Interviewer: The target is dihydroneopterin aldolase from Alphaproteobacteria: MTTRDRIFVRDFVLPAEIGIYGHEFGRTQKVRFNVTVELAGSTRGARDLTTVMSYDIVTDAIRAILARGHIQFVEMLAEEIADAVLADERAACVHVRVEKLEIIDGGVGVEIVRERRAPGG

The starting nanobody, numbered sequentially rather than by an antibody scheme: EVQLVESGGGLVQPGGSLRLSCAASGRTFSIDIMGWFRQAPGQEREFVALITWSSGFTDYSDSAKGRFTISRDNAKNTVYLQMNSLKPEDTGVYFCAAIDKDTTPWVYWGQGTQVTVSS

Predicted starting complex, target first:
């Protein structure tokens, strides 16, 4: 089994407009993001930013998705983050956990794993 | 403390092209994301495109994908929106907007530039 090098964003908390209930519209609530990206290539010998995927791509993607407007489901948010990260060809697999922090004393949410798929055919 | 000034709007025939510019001034090192919104008469302002300052990540509304391209020139603190294959439904006032690192919704807005697509 070949293991992949990883980059990650851990415990990134942002205010987000999310949820399907009426009281959740027009306001933000704290959401915690944990994203790990398994890289297609090795970090061995990397000499510039174009060789190794930057974690800024991940944090930028999260901020960009939230900036588009209200998100109904944590599952949709997680899928959009995964899709945005996997659009970078240097990402082979992404692990996304999205947690709403204001529902209970703790976190509730979703965790997904998505792998890059080769084009069909 | 960021000022945004749009330019490049005008009247164009369907199928034509326009390039919008948005120059940022003031406390520009704090900008995290810049983007474009538009508003047609009698409608709510809608998202068109954004670009992130750090990695250059871009995103587009469904109506903009394939026709519009957002780009940036960090040295000039300027973003551009290249609009191709314009349609009458693209008519509206186009606003530049920015998100500051210290804030989290779109907090800086330009005054807008009119785009009219009419035969």
């Amino acid at each position: 089994m070949t293991t992949r090098d990883r980059i990650f964003v851990r415990d990134f908390v942002l205010p987000a407009e999310i949820g399907i209930y009426g009281h959740e519209f027009g306001r933000t609530q704290k959401v915690r993001f944990n994203v790990t990206v398994e890289l297609a290539g090795s970090t061995r010998g990397a000499r510039d930013l174009t060789t190794v995927m930057s974690y800024d791509i991940v944090t930028d993607a999260i901020r960009a998705i939230l900036a588009r407007g209200h998100i109904q489901f944590v599952e949709m948010l997680a899928e959009e983050i995964a899709d945005a990260v996997l659009a970078d060809e240097r990402a082979a697999c992404v692990h996304v956990r999205v947690e709403k922090l204001e529902i209970i004393d703790g976190g509730v949410g979703v965790e997904i794993v998505r792998e890059r798929r080769a084009p069909g055919g | 403390e960021v000022q945004l000034v749009e330019s490049g709007g005008g009247l164009v025939q369907p199928g034509g092209s326009l390039r919008l510019s948005c120059a940022a001034s003031g406390r520009t090192f704090s900008i995290d994301i810049m983007g474009w919104f538009r508003q047609a008469p009698g409608q709510e302002r809608e998202f068109v495109a954004l670009i992130t300052w750090s990695s250059g990540f871009t995103d587009y509304s469904d109506s903009a994908k394939g026709r519009f391209t957002i780009s940036r020139d960090n040295a000039k603190n300027t973003v551009y929106l290249q609009m191709n294959s314009l349609k009458p439904e693209d008519t509206g006032v186009y606003f530049c907007a920015a998100i500051d690192k210290d804030t989290t919704p779109w907090v800086y807005w330009g005054q807008g530039t009119q785009v009219t697509v009419s035969s």

Designer: All structures and binding effects here are computed, not measured.

Interviewer: The first variant has glycine in place of the binder's Leu50, which rests against target Ala64 from CDR2. Does binding go up, down or stay flat?

Designer: Down, in the prediction, and no reliable pose emerges. Glycine has no side chain, so it probably leaves a hollow over the target's helix.

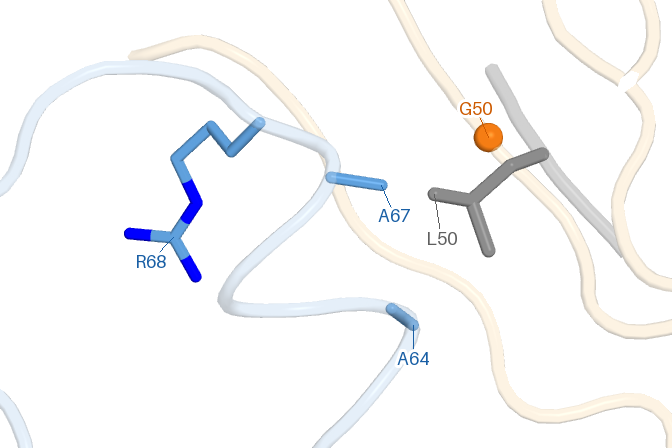
Glycine in place of Leu50 near Ala64, Ala67 and Arg68, with the old side chain gray, the new residue orange and the target blue. Here and below, any dashes link polar atoms that lie close in one sampled model; only those that persist from model to model count as bonds in the text.

Interviewer: Now valine in place of CDR1's Ile33, which touches target Arg63, and phenylalanine in place of Leu50. Is that bad news?

Designer: Yes, predicted binding suffers badly, and the pose is uncertain. Valine may fall short or the ring may crowd the helix; either mutation could be responsible.

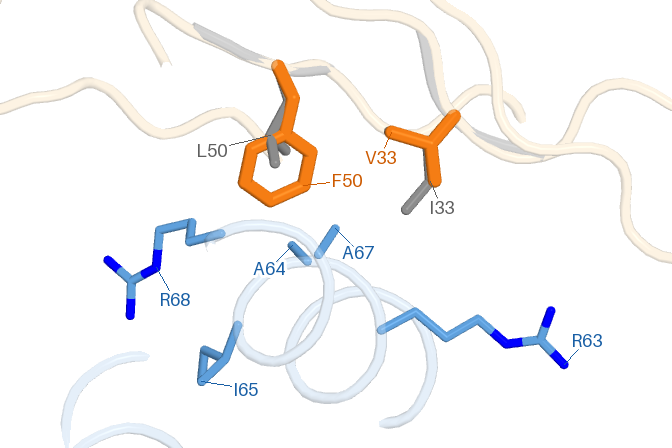
Binder Val33 and Phe50, overlaid on the parent's pose, near target Arg63, Ala64 and Ala67.

Interviewer: CDR3's Trp106 lies against target Ala67 and hydrogen-bonds to its backbone. Is binding lower or higher with leucine in its place?

Designer: Lower, as modelled, with no dependable placement. Leucine lacks both the broad ring and its NH donor, which likely matter here.

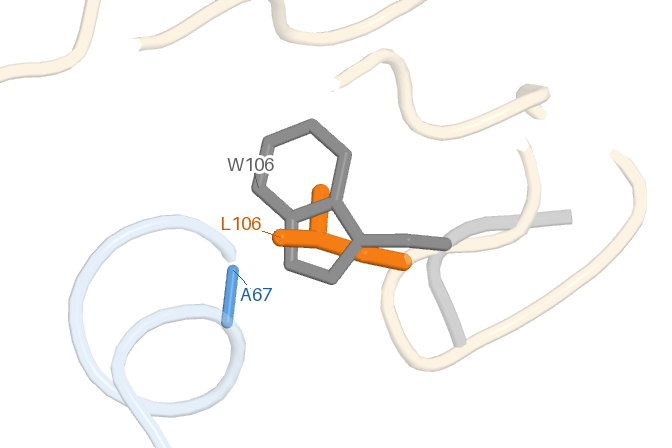
Leucine in place of Trp106, beside target Ala67.

Interviewer: In CDR2, Thr52 touches and hydrogen-bonds to target Asp60, while Ser54 bonds to target Asp56. With serine in place of Thr52 and threonine in place of Ser54: up, down or flat?

Designer: Predicted binding goes down, and the pose is unresolved. Both hydroxyls remain, so the fit may depend on where the methyl groups sit.

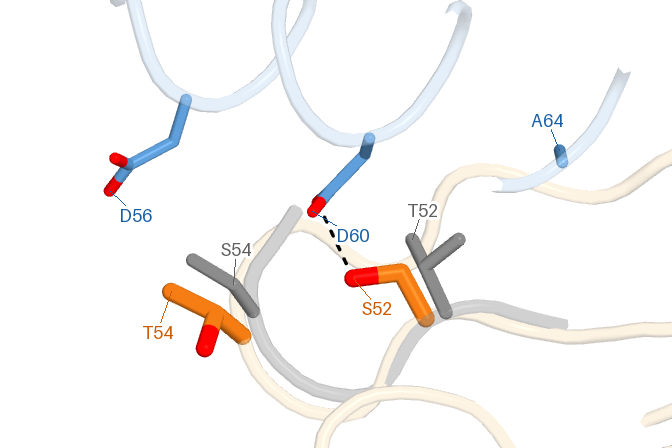
Binder Ser52 and Thr54 near target Asp56, Asp60 and Ala64.

Interviewer: Is lysine in place of Leu50, the binder's contact with target Ala64, bad news?

Designer: Yes, computed binding falls sharply, without a trustworthy pose. Burying a charge against alanine is probably costly. Taken with the glycine result, this suggests a need for a medium hydrophobic side chain.

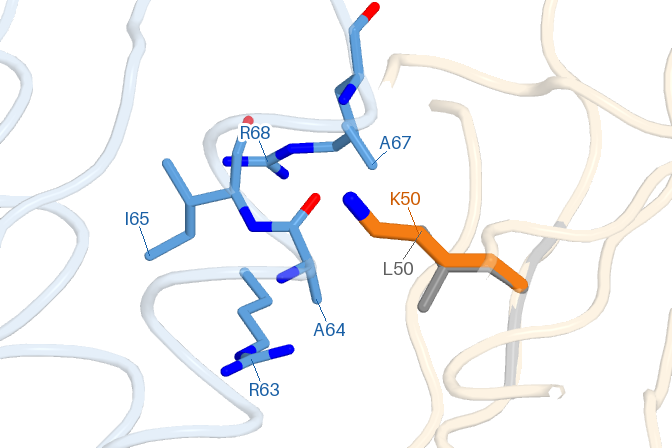
Binder Lys50, overlaid on the parent's pose, near target Arg63, Ala64 and Arg68.

Interviewer: CDR2's Ser55 touches target Asp56 and Ile57 and hydrogen-bonds to Asp60; its neighbor Phe57 covers target Ala61, Ala64 and Ala84. Lower or higher with alanine in place of Ser55 and tyrosine in place of Phe57?

Designer: Neither; the prediction is essentially unchanged. Tyrosine covers the same alanines, and Ala55 keeps a backbone bond to Asp60, so the serine hydroxyl looks dispensable.

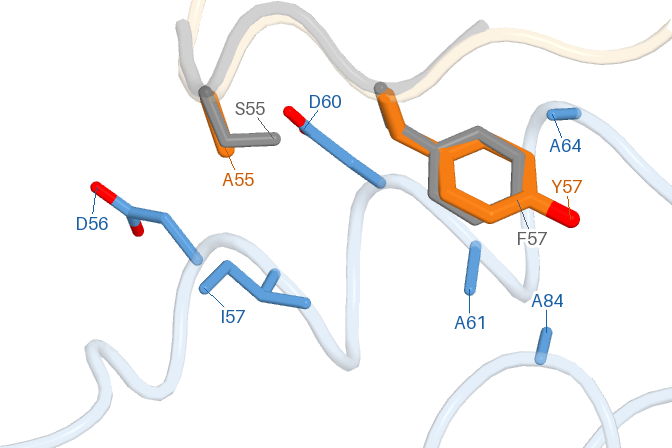
Binder Ala55 and Tyr57 near target Asp56, Ile57, Asp60, Ala61 and Ala64.

Interviewer: CDR1's Asp32 forms a salt bridge with target Arg63 but sits near the like-charged Asp60. Take tryptophan in place of Asp32, and lysine in place of Ser55, beside target Asp56 and Asp60. Which way does binding go?

Designer: Far down, by prediction, with no convincing pose. Lysine might seem suited to those aspartates, but either bulky newcomer may simply lack room.

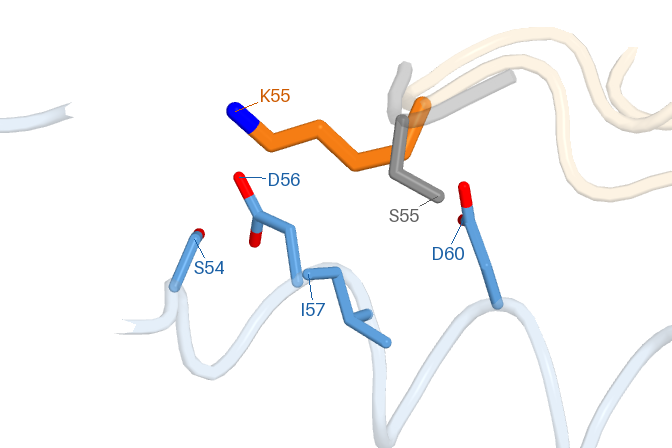
Lysine in place of Ser55, near target Asp56, Ile57 and Asp60.

Interviewer: Serine in place of Asp32 and tyrosine in place of CDR2's Asp59 remove salt bridges to target Arg63 and Arg68, respectively. Bad news?

Designer: No, the predicted effect is neutral. Ser32 only grazes Arg63, while Tyr59 lies against target Ala64, Ile65 and Arg68. The added packing may compensate, or the bridges may contribute little.

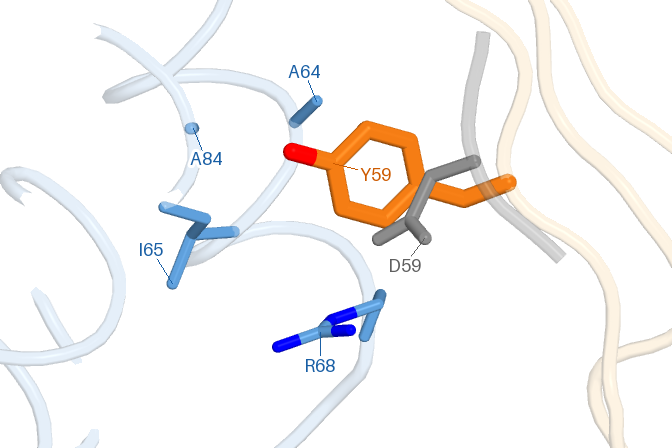
Tyrosine in place of Asp59, near target Ala64, Ile65 and Arg68.

Interviewer: Is binding lower or higher with glutamate in place of Ile33, which leans on target Arg63?

Designer: Much lower in the model, and the docking is uncertain. An arginine neighbor doesn't guarantee a salt bridge. Isoleucine probably suits its hydrocarbon stem, whereas glutamate brings a charge near target Asp60.

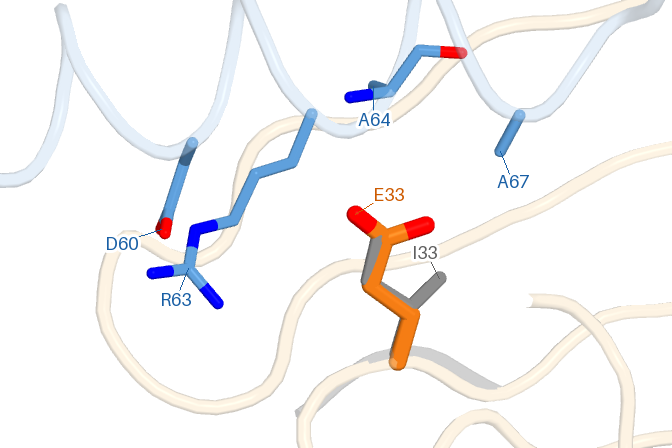
Binder Glu33, overlaid on the parent's pose, near target Asp60, Arg63 and Ala64.

Interviewer: Next is serine in place of Thr52, the partner of target Asp60, with valine in place of CDR3's Ile99, which just brushes target Ala67. Up, down or flat?

Designer: Steeply down, as computed, with no settled pose. Both variants containing Ser52 fare worse, hinting that threonine's methyl matters, though neither isolates it.

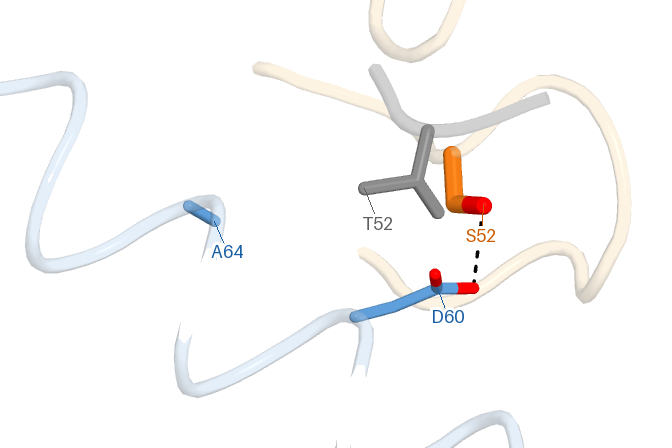
Serine in place of Thr52, near target Asp60 and Ala64.

Interviewer: Is glycine in place of Asp59, the binder's salt bridge to target Arg68, bad news on its own?

Designer: No, predicted binding holds about level, although Gly59 makes no lasting contact. The bridge seems expendable, perhaps because water competes for both charges.

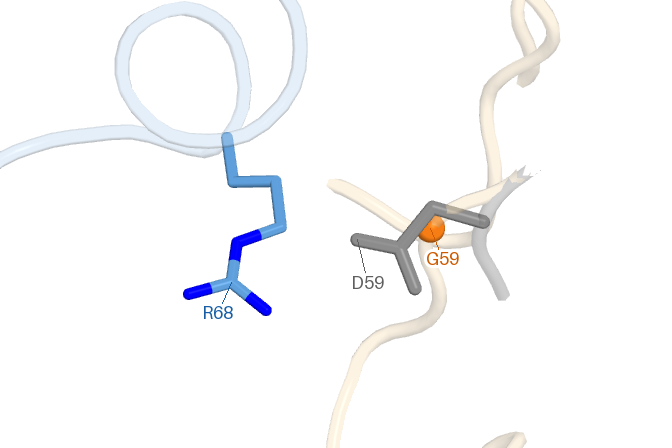
Glycine in place of Asp59, near target Arg68.

Interviewer: The parent is still the starting design. Lower or higher with isoleucine in place of Phe57, which spans target Ala61, Ala64 and Ala84?

Designer: Higher, the model predicts, and this becomes the parent. The new side chain meets the target's own Ile57, along with Asp60 and Ala61. A compact, branched shape may nestle against that part of the helix better than a flat ring.

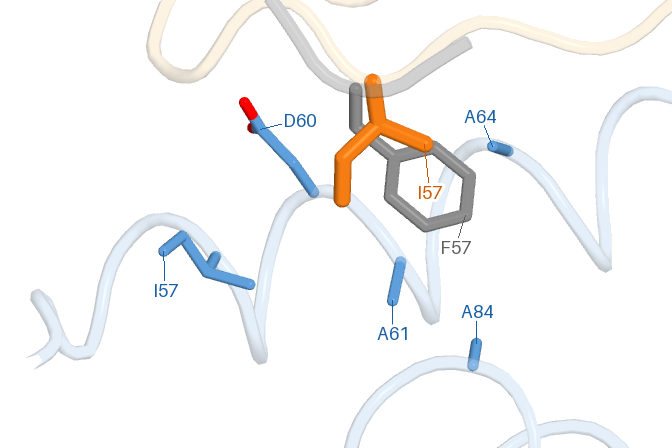
Isoleucine in place of Phe57, near target Ile57, Asp60, Ala61, Ala64 and Ala84.

Interviewer: Now glutamine in place of that new Ile57, and isoleucine in place of Ser55, which contacts target Ile57 and Asp60. Up, down or flat?

Designer: Down by a lot, in the prediction. Gln57 bonds to target Ala61's backbone but loses touch with the target's isoleucine. Ile55 keeps its backbone bond to Asp60, yet binder Ser54 loses target Asp56. Lost hydrophobic packing or crowding of the loop could explain it.

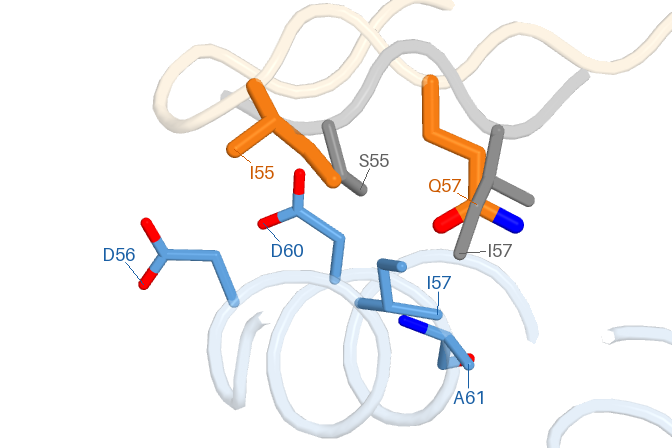
Binder Ile55 and Gln57 near target Asp56, Ile57, Asp60 and Ala61.

Interviewer: What about alanine in place of that same Ser55, plus arginine in place of CDR3's Pro105, which hardly reaches target Glu17? Bad news?

Designer: No, good news: predicted binding rises, and both mutations carry forward. Arg105 forms a salt bridge with Glu17 and bonds to target Gly26's backbone. Ala55 touches target Asp56, Ile57 and Asp60, and binder Ser54 trades its bond to Asp56 for a backbone bond to Asp60. Arginine's reach into the target's loops plausibly helps, but it isn't tested alone.

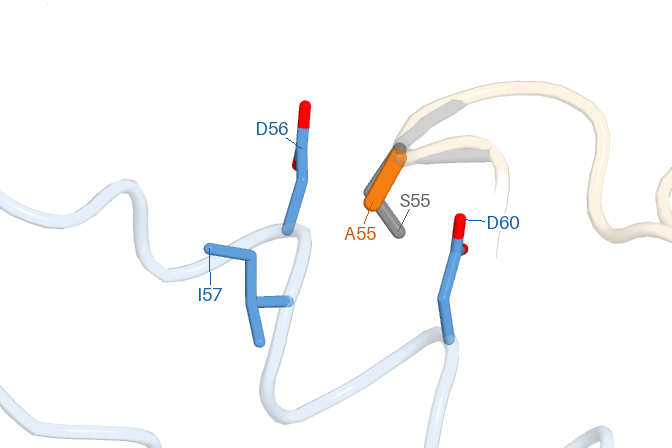
Alanine in place of Ser55, near target Asp56, Ile57 and Asp60.

Interviewer: CDR3's Thr104 sits against target Leu14, Pro15 and Leu66, bonding to Pro15's backbone. Lower or higher with tryptophan in its place, and asparagine in place of Asp59, the partner of target Arg68?

Designer: Far lower, as modelled. Asn59 still touches Arg68, without the bridge. Trp104 meets target Leu14 and Arg63 but loses Pro15 and Leu66. Since glycine was tolerated at binder position 59, the oversized tryptophan is the likelier cause.

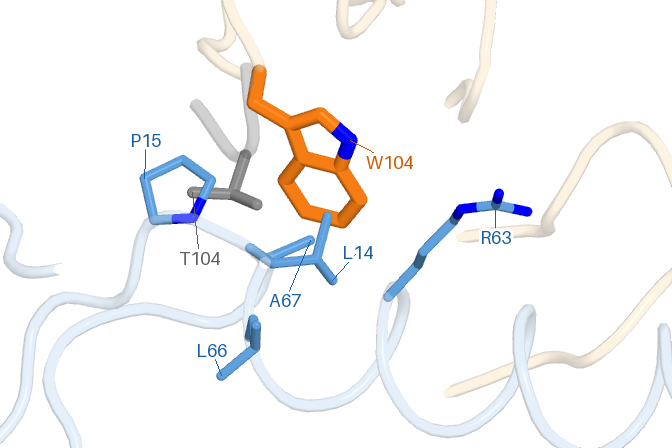
Tryptophan in place of Thr104, near target Leu14, Pro15, Arg63 and Leu66.

Interviewer: Take glutamate in place of Asp32, which pairs with target Arg63, and leucine in place of Ile99, now resting on target Ala67. Which way?

Designer: Flat, by prediction, so the parent stays. Leu99 keeps the Ala67 contact. Glu32 touches Arg63 without a salt bridge and approaches target Asp60's negative charge. Again, that bridge appears to add little.

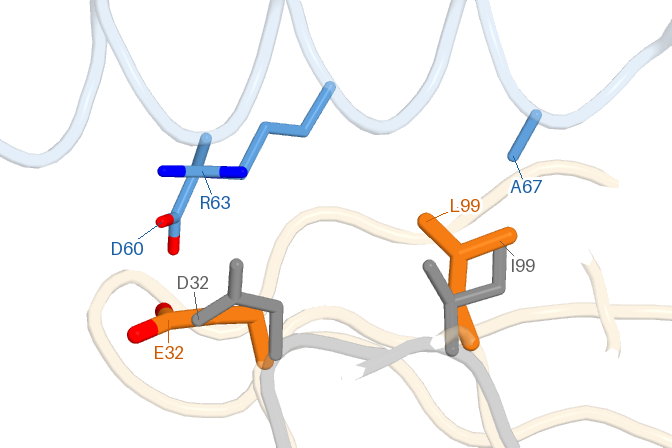
Binder Glu32 and Leu99 near target Asp60, Arg63 and Ala67.

Interviewer: Thr52 and Thr104 hydrogen-bond to target Asp60 and Pro15, respectively. Is histidine in place of Thr52, with methionine in place of Thr104, bad news?

Designer: Yes, expected binding drops heavily, and no pose is credible. Each mutation replaces a small hydroxyl-bearing residue with something larger, probably disturbing a close fit, but their effects can't be separated.

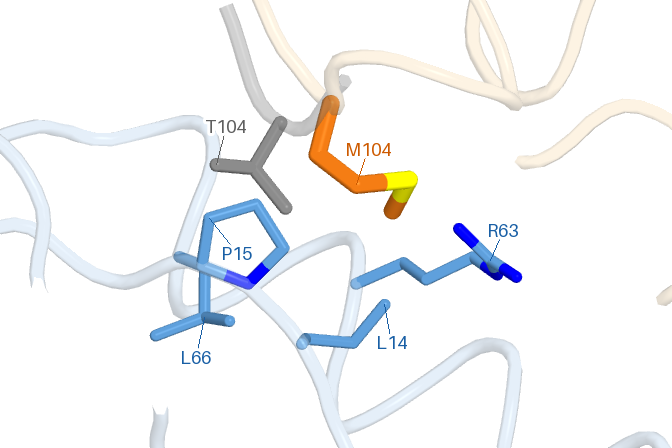
Binder Met104, overlaid on the parent's pose, near target Leu14, Pro15 and Leu66.

Interviewer: Lower or higher with asparagine in place of Asp32, salt-bridged to target Arg63, and aspartate in place of CDR3's Thr103, which has no stable target contact?

Designer: Higher, in the prediction, and both are kept. Asn32 still lies against Arg63, and Asp103 only skims it. Moving a negative charge away from target Asp60 might help, but the contacts don't really explain the gain.

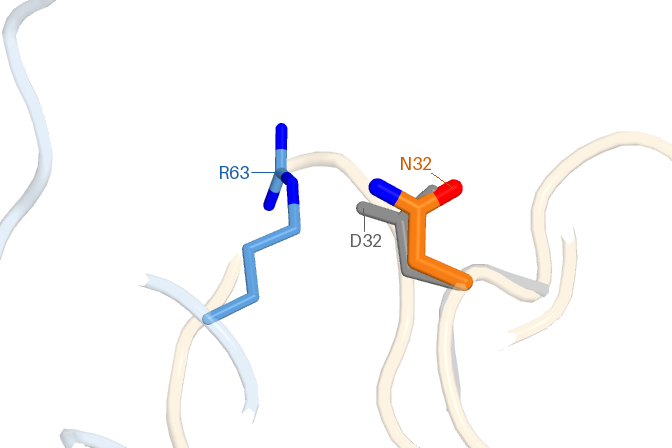
Asparagine in place of Asp32, beside target Arg63.

Interviewer: Which design is best overall?

Designer: That last variant, carrying Asn32, Ala55, Ile57, Asp103 and Arg105. It has a confidently modelled interface and is predicted to bind far better than the start.

Its sequence is: EVQLVESGGGLVQPGGSLRLSCAASGRTFSINIMGWFRQAPGQEREFVALITWSAGITDYSDSAKGRFTISRDNAKNTVYLQMNSLKPEDTGVYFCAAIDKDDTRWVYWGQGTQVTVSS

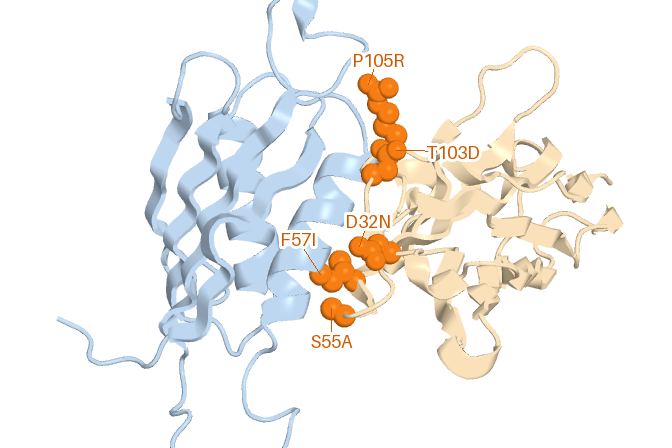
The final complex, with the target pale blue, the binder pale orange and side chains that differ from the start as orange spheres.

Interviewer: What does this target want from a binder?

Designer: The predictions favor a close fit along the target's helical face from Asp56 to Arg68. On the binder, that means Thr52 bonding to target Asp60, small residues at 54 and 55 offering backbone bonds, and a branched hydrophobic residue at 57. They also favor keeping Ile33 and Leu50, though Leu50 isn't among the final design's direct contacts.

In CDR3, they favor Trp106 against target Ala67, Thr104 against the strand at Leu14 and Pro15, and Arg105 reaching Glu17 and the Gly26 loop. Binder positions 32 and 59 are more forgiving, and their salt bridges appear optional.

The things to avoid are charge at binder positions 33 and 50, and stripping away the bulk of Leu50 or Trp106. Larger side chains at 52, 55 and 104 also look unfavorable, although that evidence comes only from paired mutations.